Scientist: Let's go through this antibody against the iron donor protein CyaY from Pajaroellobacter abortibovis, a bacterial relative of frataxin. Residues are numbered straight along each chain.
Target sequence: MGRDMESIIYDRRVEDVFRRLDKGLEKVDCSLVDYNREEDVVKMTFRNGKQCVLNTRRAASQIWLAARAKGWHFSYDEASGQWIDGKHGRMELFSTIASIVQEESGLVLQWGE
Starting heavy and light variable domains: VH: QVQLVQSGAEVRKPGASVKVSCKASGDSFSDSAFSWVRQAPGQGLEWMGGIILINGEANYAQAFQGRVTITANESTSTAYMELSSLRSEDTAIYYCARLNVLNFDRDYWGAGTLVTVSS VL: DIQMTQSPSTLSASIGDRVTITCRASEGISNGLAWYQQKPGKAPKLLIYKGTKLKSGAPSRFSGSGSGTDFTLTISSLQPDDFATYYCQQRRYSPRTFGGGTKLEIK

In silico complex, binder last:
């Protein structure tokens, strides 16, 4: 059996996420945020040596984010069109990443298309 | 520190399948990605597919889609590659390679497994 | 799949020469490019990752340059140990893909 509709939709949504991350972070000064992407894994390394890792979790239709001792599991919320982690007061994916980056590097991200 | 031990050489007839194993020791297995790369005699490297353990899904080069299955067993720290519908042109050395997805400069390779398809 | 075009396919050079090998991706891969060295009968060894970063323990005479689609591996002064086959690999997108290889031979 080929890919089902749910898998195709998930892949499109994930592709959009990676496109936006690449656009927002690839050209940032690497001495502030060293943005590295290989396949479906993103690693950001900050000047203080701390890391933020993002990866897909297809089996759960989620995107996982880890920074320091915290982990987020984002699911696509149909009503808002956003990736939401309910475990942390319904935090949104891109604002969560921006908060981590600002805290660790001082950089204020502008999420564009 | 990380060691990849591959299963021994295999001889198969056309139309059969072969499954090659790659046992890892050392670093955390769950932070790994495994790739399978083959090299026919006198030829270049050919990436067949891989599995990224933290997302749990395999991906395959277009040329092998439908013939190759890549799996992993976390309890035994072993990755597997199965190639079906073998032909003589599948005769090659099959390498497993391990990438630590948290440290992209850590790239470990097995010694290779010769698979011969004849008779 | 992203196609990687590597050139030349064979290169003859003398000890002490400066050698360049090029690799071109069919679409942009940013810095997601690795260079491997392979000697006969051995598994490939990583030399350069992220386009330009030398792997710890690799000789400093190796360097990588480029970003986007065009990448170069340079050996500043060729040594006897450098006669091998070299492969580029893009690591940015699934599936990963190798270049066709460059066999570096003694002149």
């Amino acid at each position: 059996m080929g890919r089902d509709m749910e898998s195709i939709i998930y892949d499109r949504r994930v592709e959009d996420v990676f496109r936006r991350l690449d656009k927002g972070l690839e050209k940032v000064d690497c001495s502030l945020v060293d943005y590295n992407r290989e396949e479906d894994v993103v690693k950001m390394t900050f000047r203080n040596g701390k890391q933020c890792v993002l990866n897909t979790r297809r089996a759960a239709s989620q995107i996982w984010l880890a920074a320091r001792a915290k982990g987020w599991h984002f699911s696509y919320d149909e009503a808002s069109g956003q990736w939401i982690d309910g475990k942390h007061g319904r935090m949104e994916l891109f604002s969560t990443i921006a908060s981590i980056v600002q805290e660790e590097s001082g950089l204020v991200l502008q999420w564009g298309e | 520190q990380v060691q990849l031990v591959q299963s021994g050489a295999e001889v198969r007839k056309p139309g059969a399948s072969v499954k090659v194993s790659c046992k890892a020791s050392g670093d955390s297995f769950s932070d790994s990605a495994f790739s399978w790369v083959r090299q026919a005699p006198g030829q270049g490297l050919e990436w067949m597919g891989g599995i990224i353990l933290i997302n749990g899904e395999a991906n395959y080069a277009q040329a092998f889609q439908g013939r190759v299955t890549i799996t992993a067993n976390e309890s035994t720290s072993t990755a597997y590659m199965e190639l079906s519908s073998l032909r003589s042109e599948d005769t090659a050395i099959y390498y497993c390679a391990r990438l630590n997805v948290l440290n992209f400069d850590r790239d470990y390779w097995g010694a290779g497994t010769l698979v011969t398809v004849s008779s | 799949d992203i196609q990687m075009t590597q050139s030349p396919s064979t290169l003859s050079a003398s000890i002490g020469d400066r050698v360049t090998i090029t690799c071109r991706a069919s679409e942009g891969i940013s810095n997601g490019l690795a260079w491997y060295q392979q000697k006969p009968g051995k598994a490939p060894k990583l030399l350069i990752y992220k386009g330009t970063k030398l792997k710890s323990g690799a000789p400093s005479r190796f360097s990588g340059s480029g970003s986007g689609t065009d990448f170069t591996l340079t050996i500043s002064s060729l040594q006897p140990d450098d006669f091998a086959t070299y492969y580029c690999q893009q690591r940015r997108y699934s599936p990963r893909t190798f270049g066709g290889g460059t066999k570096l031979e003694i002149k």
Where does the antibody sit?

Colleague: Mostly on the target's strands, from D34 to T56, with D22 and R58 on nearby helices. The light chain faces an acidic stretch: its R91, R92 and R96 form salt bridges among the target's D22, E26, E38 and E39, while its K50 pairs with D34. On the heavy chain, I52 and I54 pack on V41 and N55, N55 hydrogen-bonds to T56, E57 pairs with R58, and L102 and F104 cover V53, N36 and E38. No binding has been measured: the structures and the outcomes we discuss are all computed by a prediction model.

Scientist: Take light S94K first. How does predicted binding shift, if at all?

Colleague: It shifts upward by a large margin in the prediction, so this design becomes the reference. Light S94 only hydrogen-bonds to the target's E39. K94 packs on E39 and D40 and forms a salt bridge with D40, although it also sits near the like-charged R58. The likely reason is that a long, positive side chain suits this acidic spot better than a short, neutral one.

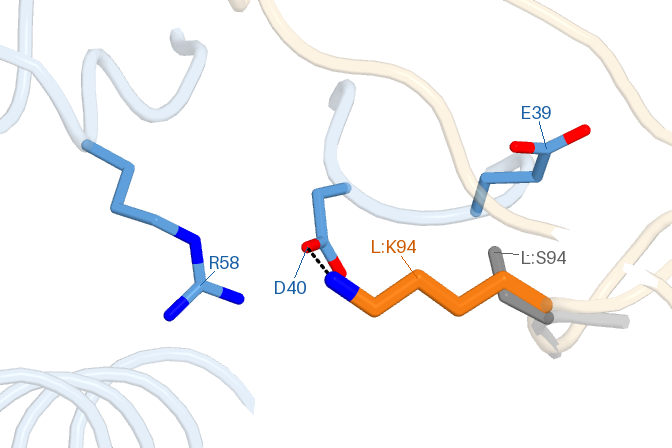
Light S94K, with the old side chain in gray, the new one in orange and the target's E39, D40 and R58 in blue. Throughout, dashed lines are the polar contacts of just the one model drawn; the discussion ignores those that don't recur across predictions.

Scientist: Next is light R92K. Is this a worse binder than the reference?

Colleague: No, it is predicted to bind better, and it becomes the new reference. The listed contacts don't say why. Arginine and lysine both form salt bridges with the target's D22 and E26, pack on R37 despite the like charge, and keep a backbone-to-backbone hydrogen bond with E39. Positive charge clearly fits here, but the advantage of lysine over arginine stays unexplained.

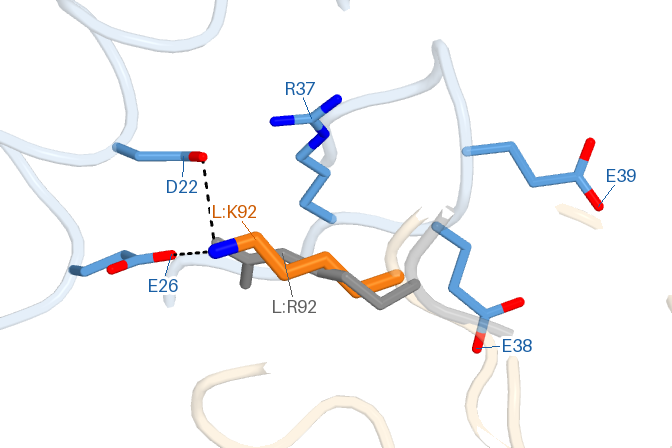
Light R92K beside the target's D22, E26, R37, E38 and E39.

Scientist: One residue along is light Y93P. Does it give better predicted affinity than the reference has?

Colleague: No, far poorer affinity is predicted, and the reference stays. Light Y93 packs on the target's R37. With proline there, the model gives no binding arrangement it can trust, so there are no new contacts to read. Proline has no aromatic ring to lay against R37, which may be part of the loss.

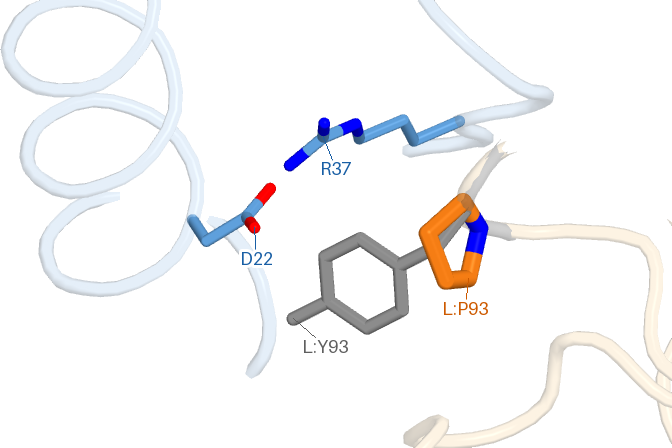
Light Y93P, laid onto the earlier design's pose, near the target's D22 and R37.

Scientist: And light Y93F? Does that make a better binder?

Colleague: No, it's predicted to be no different, so the reference is unchanged. F93 packs on the target's R37 just as Y93 does. The substitution removes only the hydroxyl, which suggests that the ring matters here and the hydroxyl adds little.

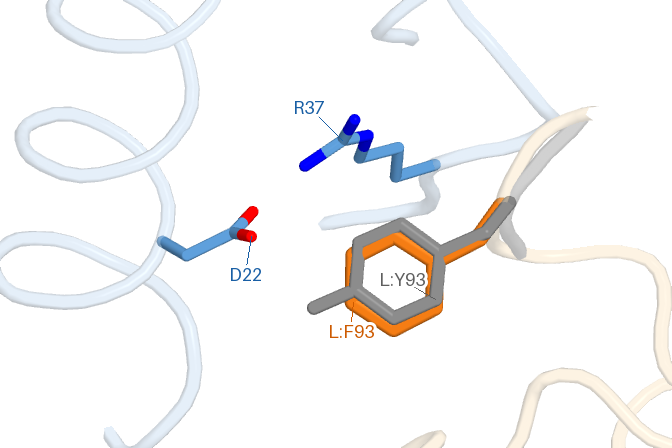
Light Y93F near the target's D22 and R37.

Scientist: Now a pair, heavy N55L + light R96T. How does predicted binding shift?

Colleague: It shifts sharply downward, and the reference stays. In the reference, heavy N55 hydrogen-bonds to the target's T56 and to the backbone of D40 and T56, while light R96 forms salt bridges with E38 and E39. The model can't place the double variant with confidence. Leucine can't make asparagine's hydrogen bonds and threonine carries no charge, so either change could plausibly hurt. This design can't divide the blame.

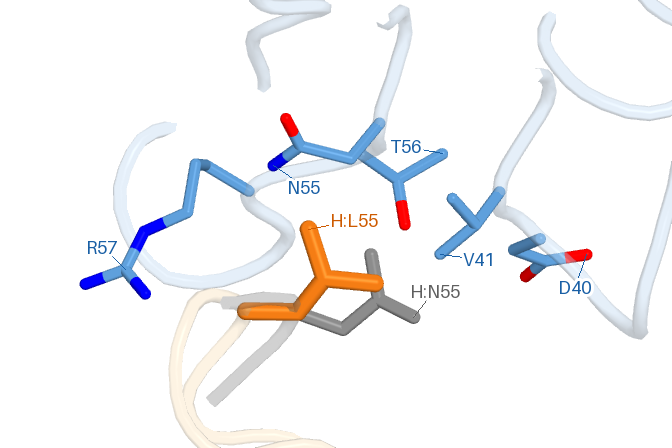
Heavy N55L, laid onto the earlier design's pose, among the target's D40, V41, N55, T56 and R57.

Scientist: Another pair is heavy F104Y + light R96K. Is it worse than the reference?

Colleague: Yes, it is predicted to bind far worse, and the reference is kept. Heavy F104 packs on the target's N36, E38 and K43, and light R96 again holds E38 and E39. Both substitutions look mild: one adds a hydroxyl, the other keeps the positive charge. Yet no reliable pose comes back. The contacts don't explain so large a drop, nor which change is responsible.

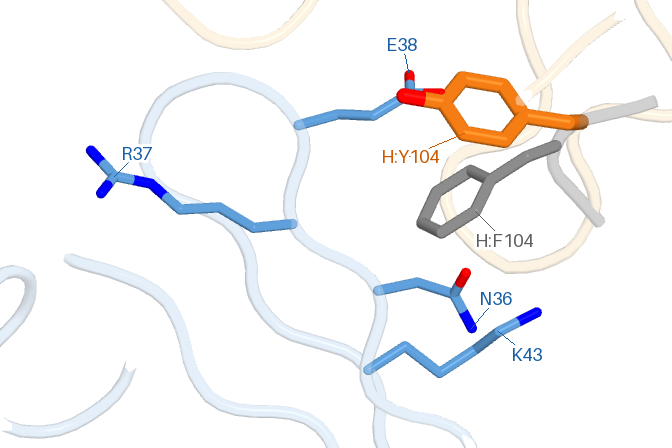
Heavy F104Y, laid onto the earlier design's pose, near the target's N36, R37, E38 and K43.

Scientist: What about heavy G56D + light S30Y? Does the pair give better predicted affinity?

Colleague: Yes, better affinity is predicted, and the pair goes forward as the new reference. Light S30 hydrogen-bonds to the target's E26; Y30 bonds to that residue's backbone and also packs on it. Heavy position 56 has only slight contact with R57, before and after. The larger contact surface of tyrosine may help, but the two substitutions arrive together, so neither can claim the gain.

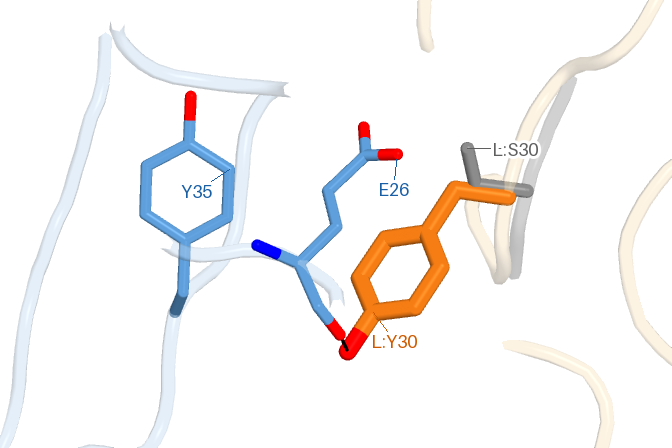
Light S30Y near the target's E26 and Y35.

Scientist: Then heavy I54S. Does it make a better binder?

Colleague: No, a far worse one by prediction, so the reference stands. Heavy I54 packs on the target's V41 and N55, and its backbone hydrogen-bonds to N55 and R57. S54 keeps only a slight contact with R57, and the neighbouring heavy N55 loses its bonds to D40 and to the target's N55. Serine is probably too small and polar to replace isoleucine's greasy contact.

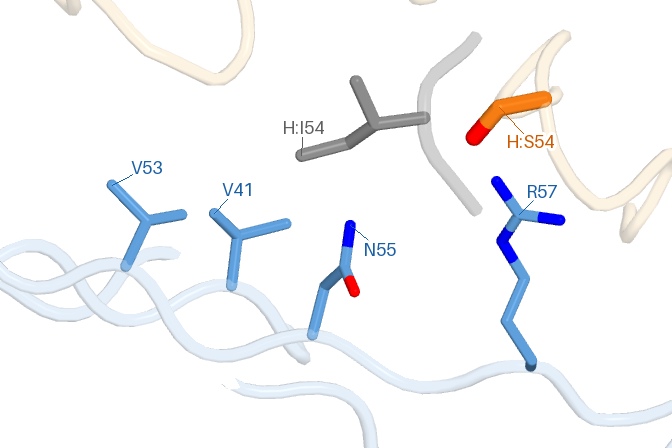
Heavy I54S near the target's V41, V53, N55 and R57.

Scientist: Back to the light chain, with Y30D. How does predicted binding shift?

Colleague: It shifts downward by a wide margin, and the reference is retained. Y30 hydrogen-bonds to the backbone of the target's E26 and packs on it. D30 still touches E26, but the hydrogen bond is gone and two negative charges now sit close together. That repulsion is the likely problem.

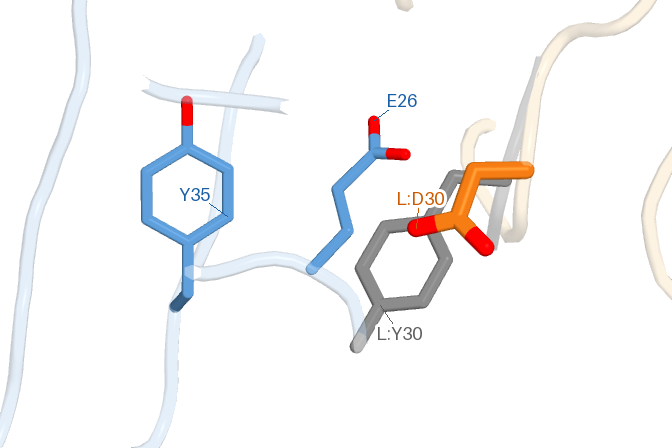
Light Y30D near the target's E26 and Y35.

Scientist: On the heavy chain, is L102R a worse binder than the reference?

Colleague: No, it is predicted to bind about the same, and the reference doesn't change. L102 packs on the target's V53, and its backbone hydrogen-bonds to K43. R102 loses the packing, but its backbone bonds to both K43 and Q51. The retained backbone link may be why such a different side chain is tolerated.

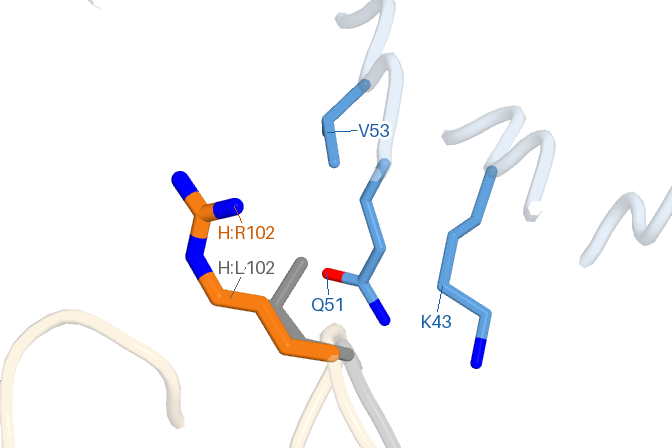
Heavy L102R near the target's K43, Q51 and V53.

Scientist: Heavy N55W comes next, alone this time. Does it give better predicted affinity?

Colleague: No, much poorer affinity is predicted, and the reference stays. Heavy N55 hydrogen-bonds to the target's N55 and T56 and to the backbone of D40. Tryptophan there leaves the model without a dependable pose. It is far bulkier and can't reproduce that set of hydrogen bonds, which probably accounts for the loss.

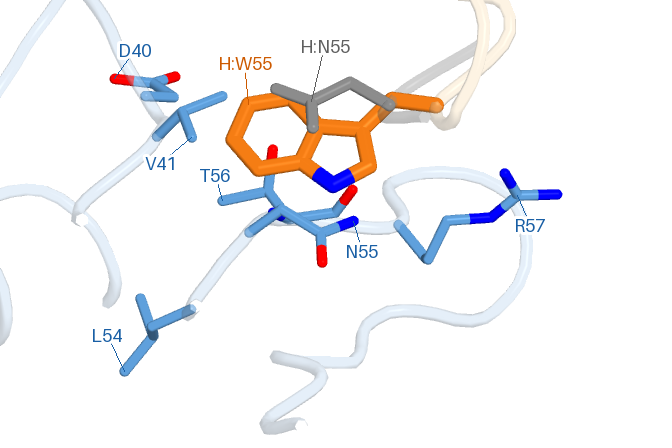
Heavy N55W, laid onto the earlier design's pose, among the target's D40, V41, L54, N55, T56 and R57.

Scientist: Does light K92L make a better binder?

Colleague: No, a worse one is predicted, though the drop is not among the largest. The reference holds. L92 still packs on the target's R37 and keeps the backbone bond with E39, but K92's salt bridges with D22 and E26 disappear, and light Y93 no longer packs on R37. Losing the positive charge beside two acids is the likely cost.

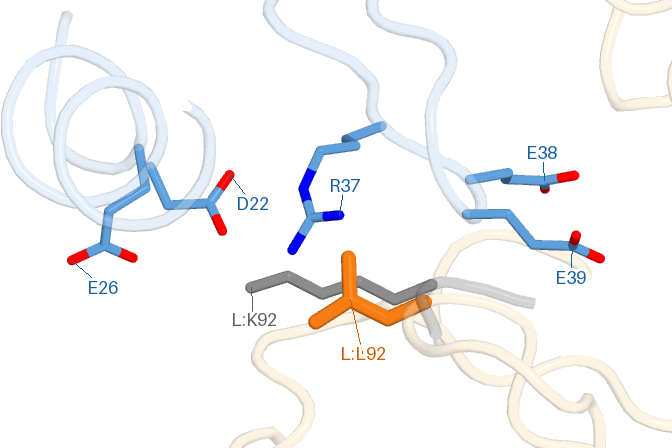
Light K92L beside the target's D22, E26, R37, E38 and E39.

Scientist: And heavy L102I? How does predicted binding shift?

Colleague: It doesn't shift noticeably, so the reference remains. I102 packs on the target's V53 and makes the same backbone hydrogen bond to K43 as L102. The two side chains are alike in size and greasiness, so a similar result is reasonable.

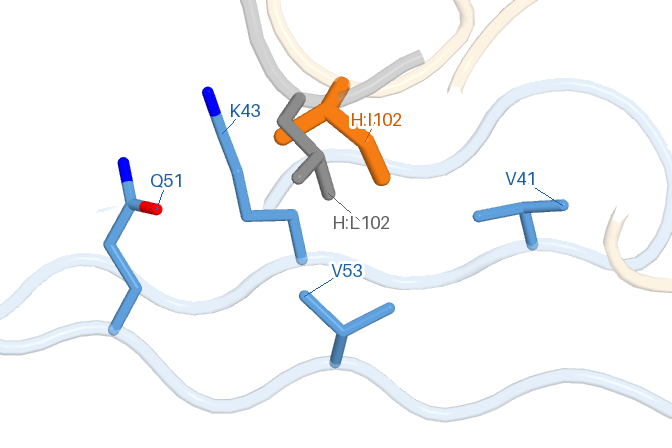
Heavy L102I near the target's V41, K43, Q51 and V53.

Scientist: Is heavy I54L + light K92Y worse than the reference?

Colleague: No, the pair is predicted to bind about equally well, and the reference is not replaced. L54 keeps the backbone bonds to the target's N55 and R57 and packs on N55, but no longer on V41. Y92 swaps the salt bridges with D22 and E26 for a hydrogen bond to D22 and packing on D22 and R37. Perhaps those new contacts make up for the lost charge, though a gain at one position could be hiding a loss at the other.

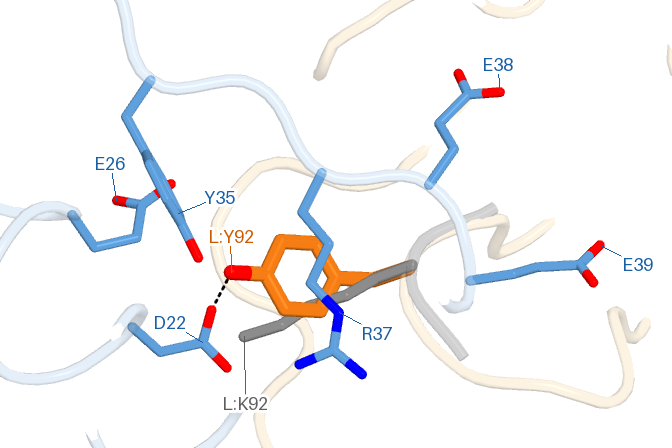
Light K92Y near the target's D22, E26, Y35, R37, E38 and E39.

Scientist: Does light Y30R + light R91T give better predicted affinity?

Colleague: No, far poorer, and the reference stays. Y30 holds the target's E26, while R91 forms a salt bridge with E38 and a backbone-to-backbone bond with E39. The variant gets no trustworthy pose. Threonine can't supply the charge that R91 offers E38, a plausible cause, but the pairing leaves the share of each substitution unknown.

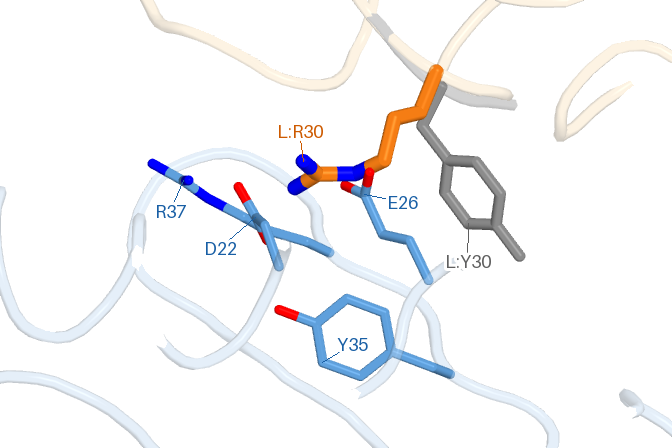
Light Y30R, laid onto the earlier design's pose, near the target's D22, E26, Y35 and R37.

Scientist: And light Y30N? Does it make a better binder?

Colleague: No, it's predicted to be no different, and the reference is kept. N30 still packs on the target's E26 but loses the hydrogen bond to its backbone. That bond therefore seems dispensable, perhaps because a neutral side chain can rest beside E26 without repulsion.

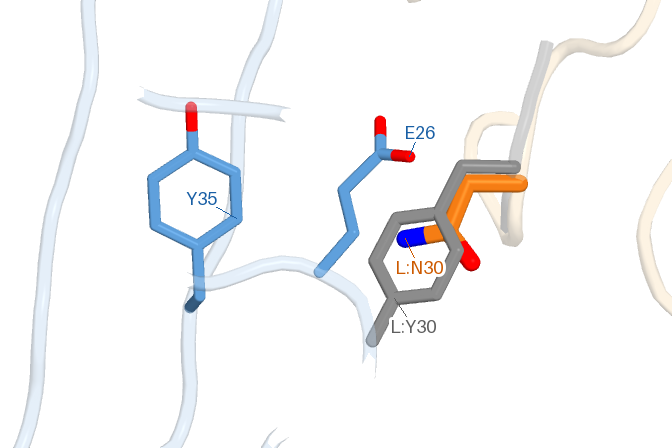
Light Y30N near the target's E26 and Y35.

Scientist: So which design ends up best?

Colleague: The one carrying heavy G56D with light S30Y, R92K and S94K. It is predicted to be far better than the starting antibody.
Final heavy and light variable domains: VH: QVQLVQSGAEVRKPGASVKVSCKASGDSFSDSAFSWVRQAPGQGLEWMGGIILINDEANYAQAFQGRVTITANESTSTAYMELSSLRSEDTAIYYCARLNVLNFDRDYWGAGTLVTVSS VL: DIQMTQSPSTLSASIGDRVTITCRASEGIYNGLAWYQQKPGKAPKLLIYKGTKLKSGAPSRFSGSGSGTDFTLTISSLQPDDFATYYCQQRKYKPRTFGGGTKLEIK

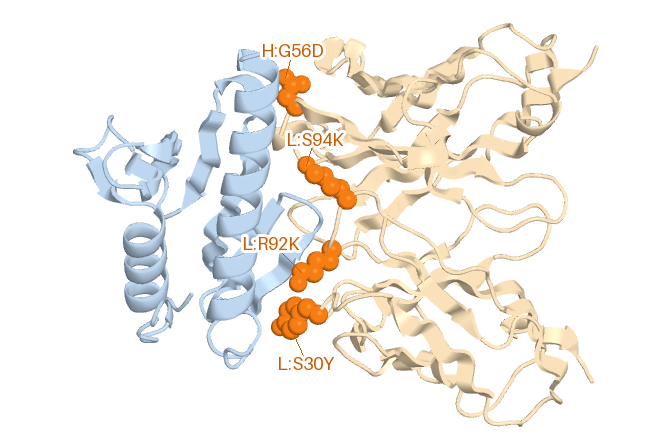
The whole final complex, with the target in pale blue, the binder in pale orange and the side chains that differ from the start as orange spheres.

Scientist: What does this target want from a binder, then?

Colleague: The predictions favor a light chain that answers the target's acids. At light 94, a long positive residue reaching D40 is preferred to serine. At light 92, lysine is the best choice tried and leucine is worse; tyrosine holds up only alongside heavy I54L. Light 93 wants an aromatic ring, tyrosine or phenylalanine, and not proline. Light 30 accepts tyrosine or asparagine beside E26, but aspartate should be avoided.

On the heavy chain, position 54 favors a greasy side chain over serine; leucine is seen only with light K92Y. Position 55 favors asparagine: tryptophan fails alone, leucine in a pair. Position 102 is forgiving, since leucine, isoleucine and arginine all keep the backbone bond to K43.

Some advice stays tentative. Keeping light R91, light R96 and heavy F104 is prudent, because every design that changes them is predicted to do far worse, but always with a second substitution present. The value of heavy G56D is equally unresolved, as it is never tried apart from light S30Y.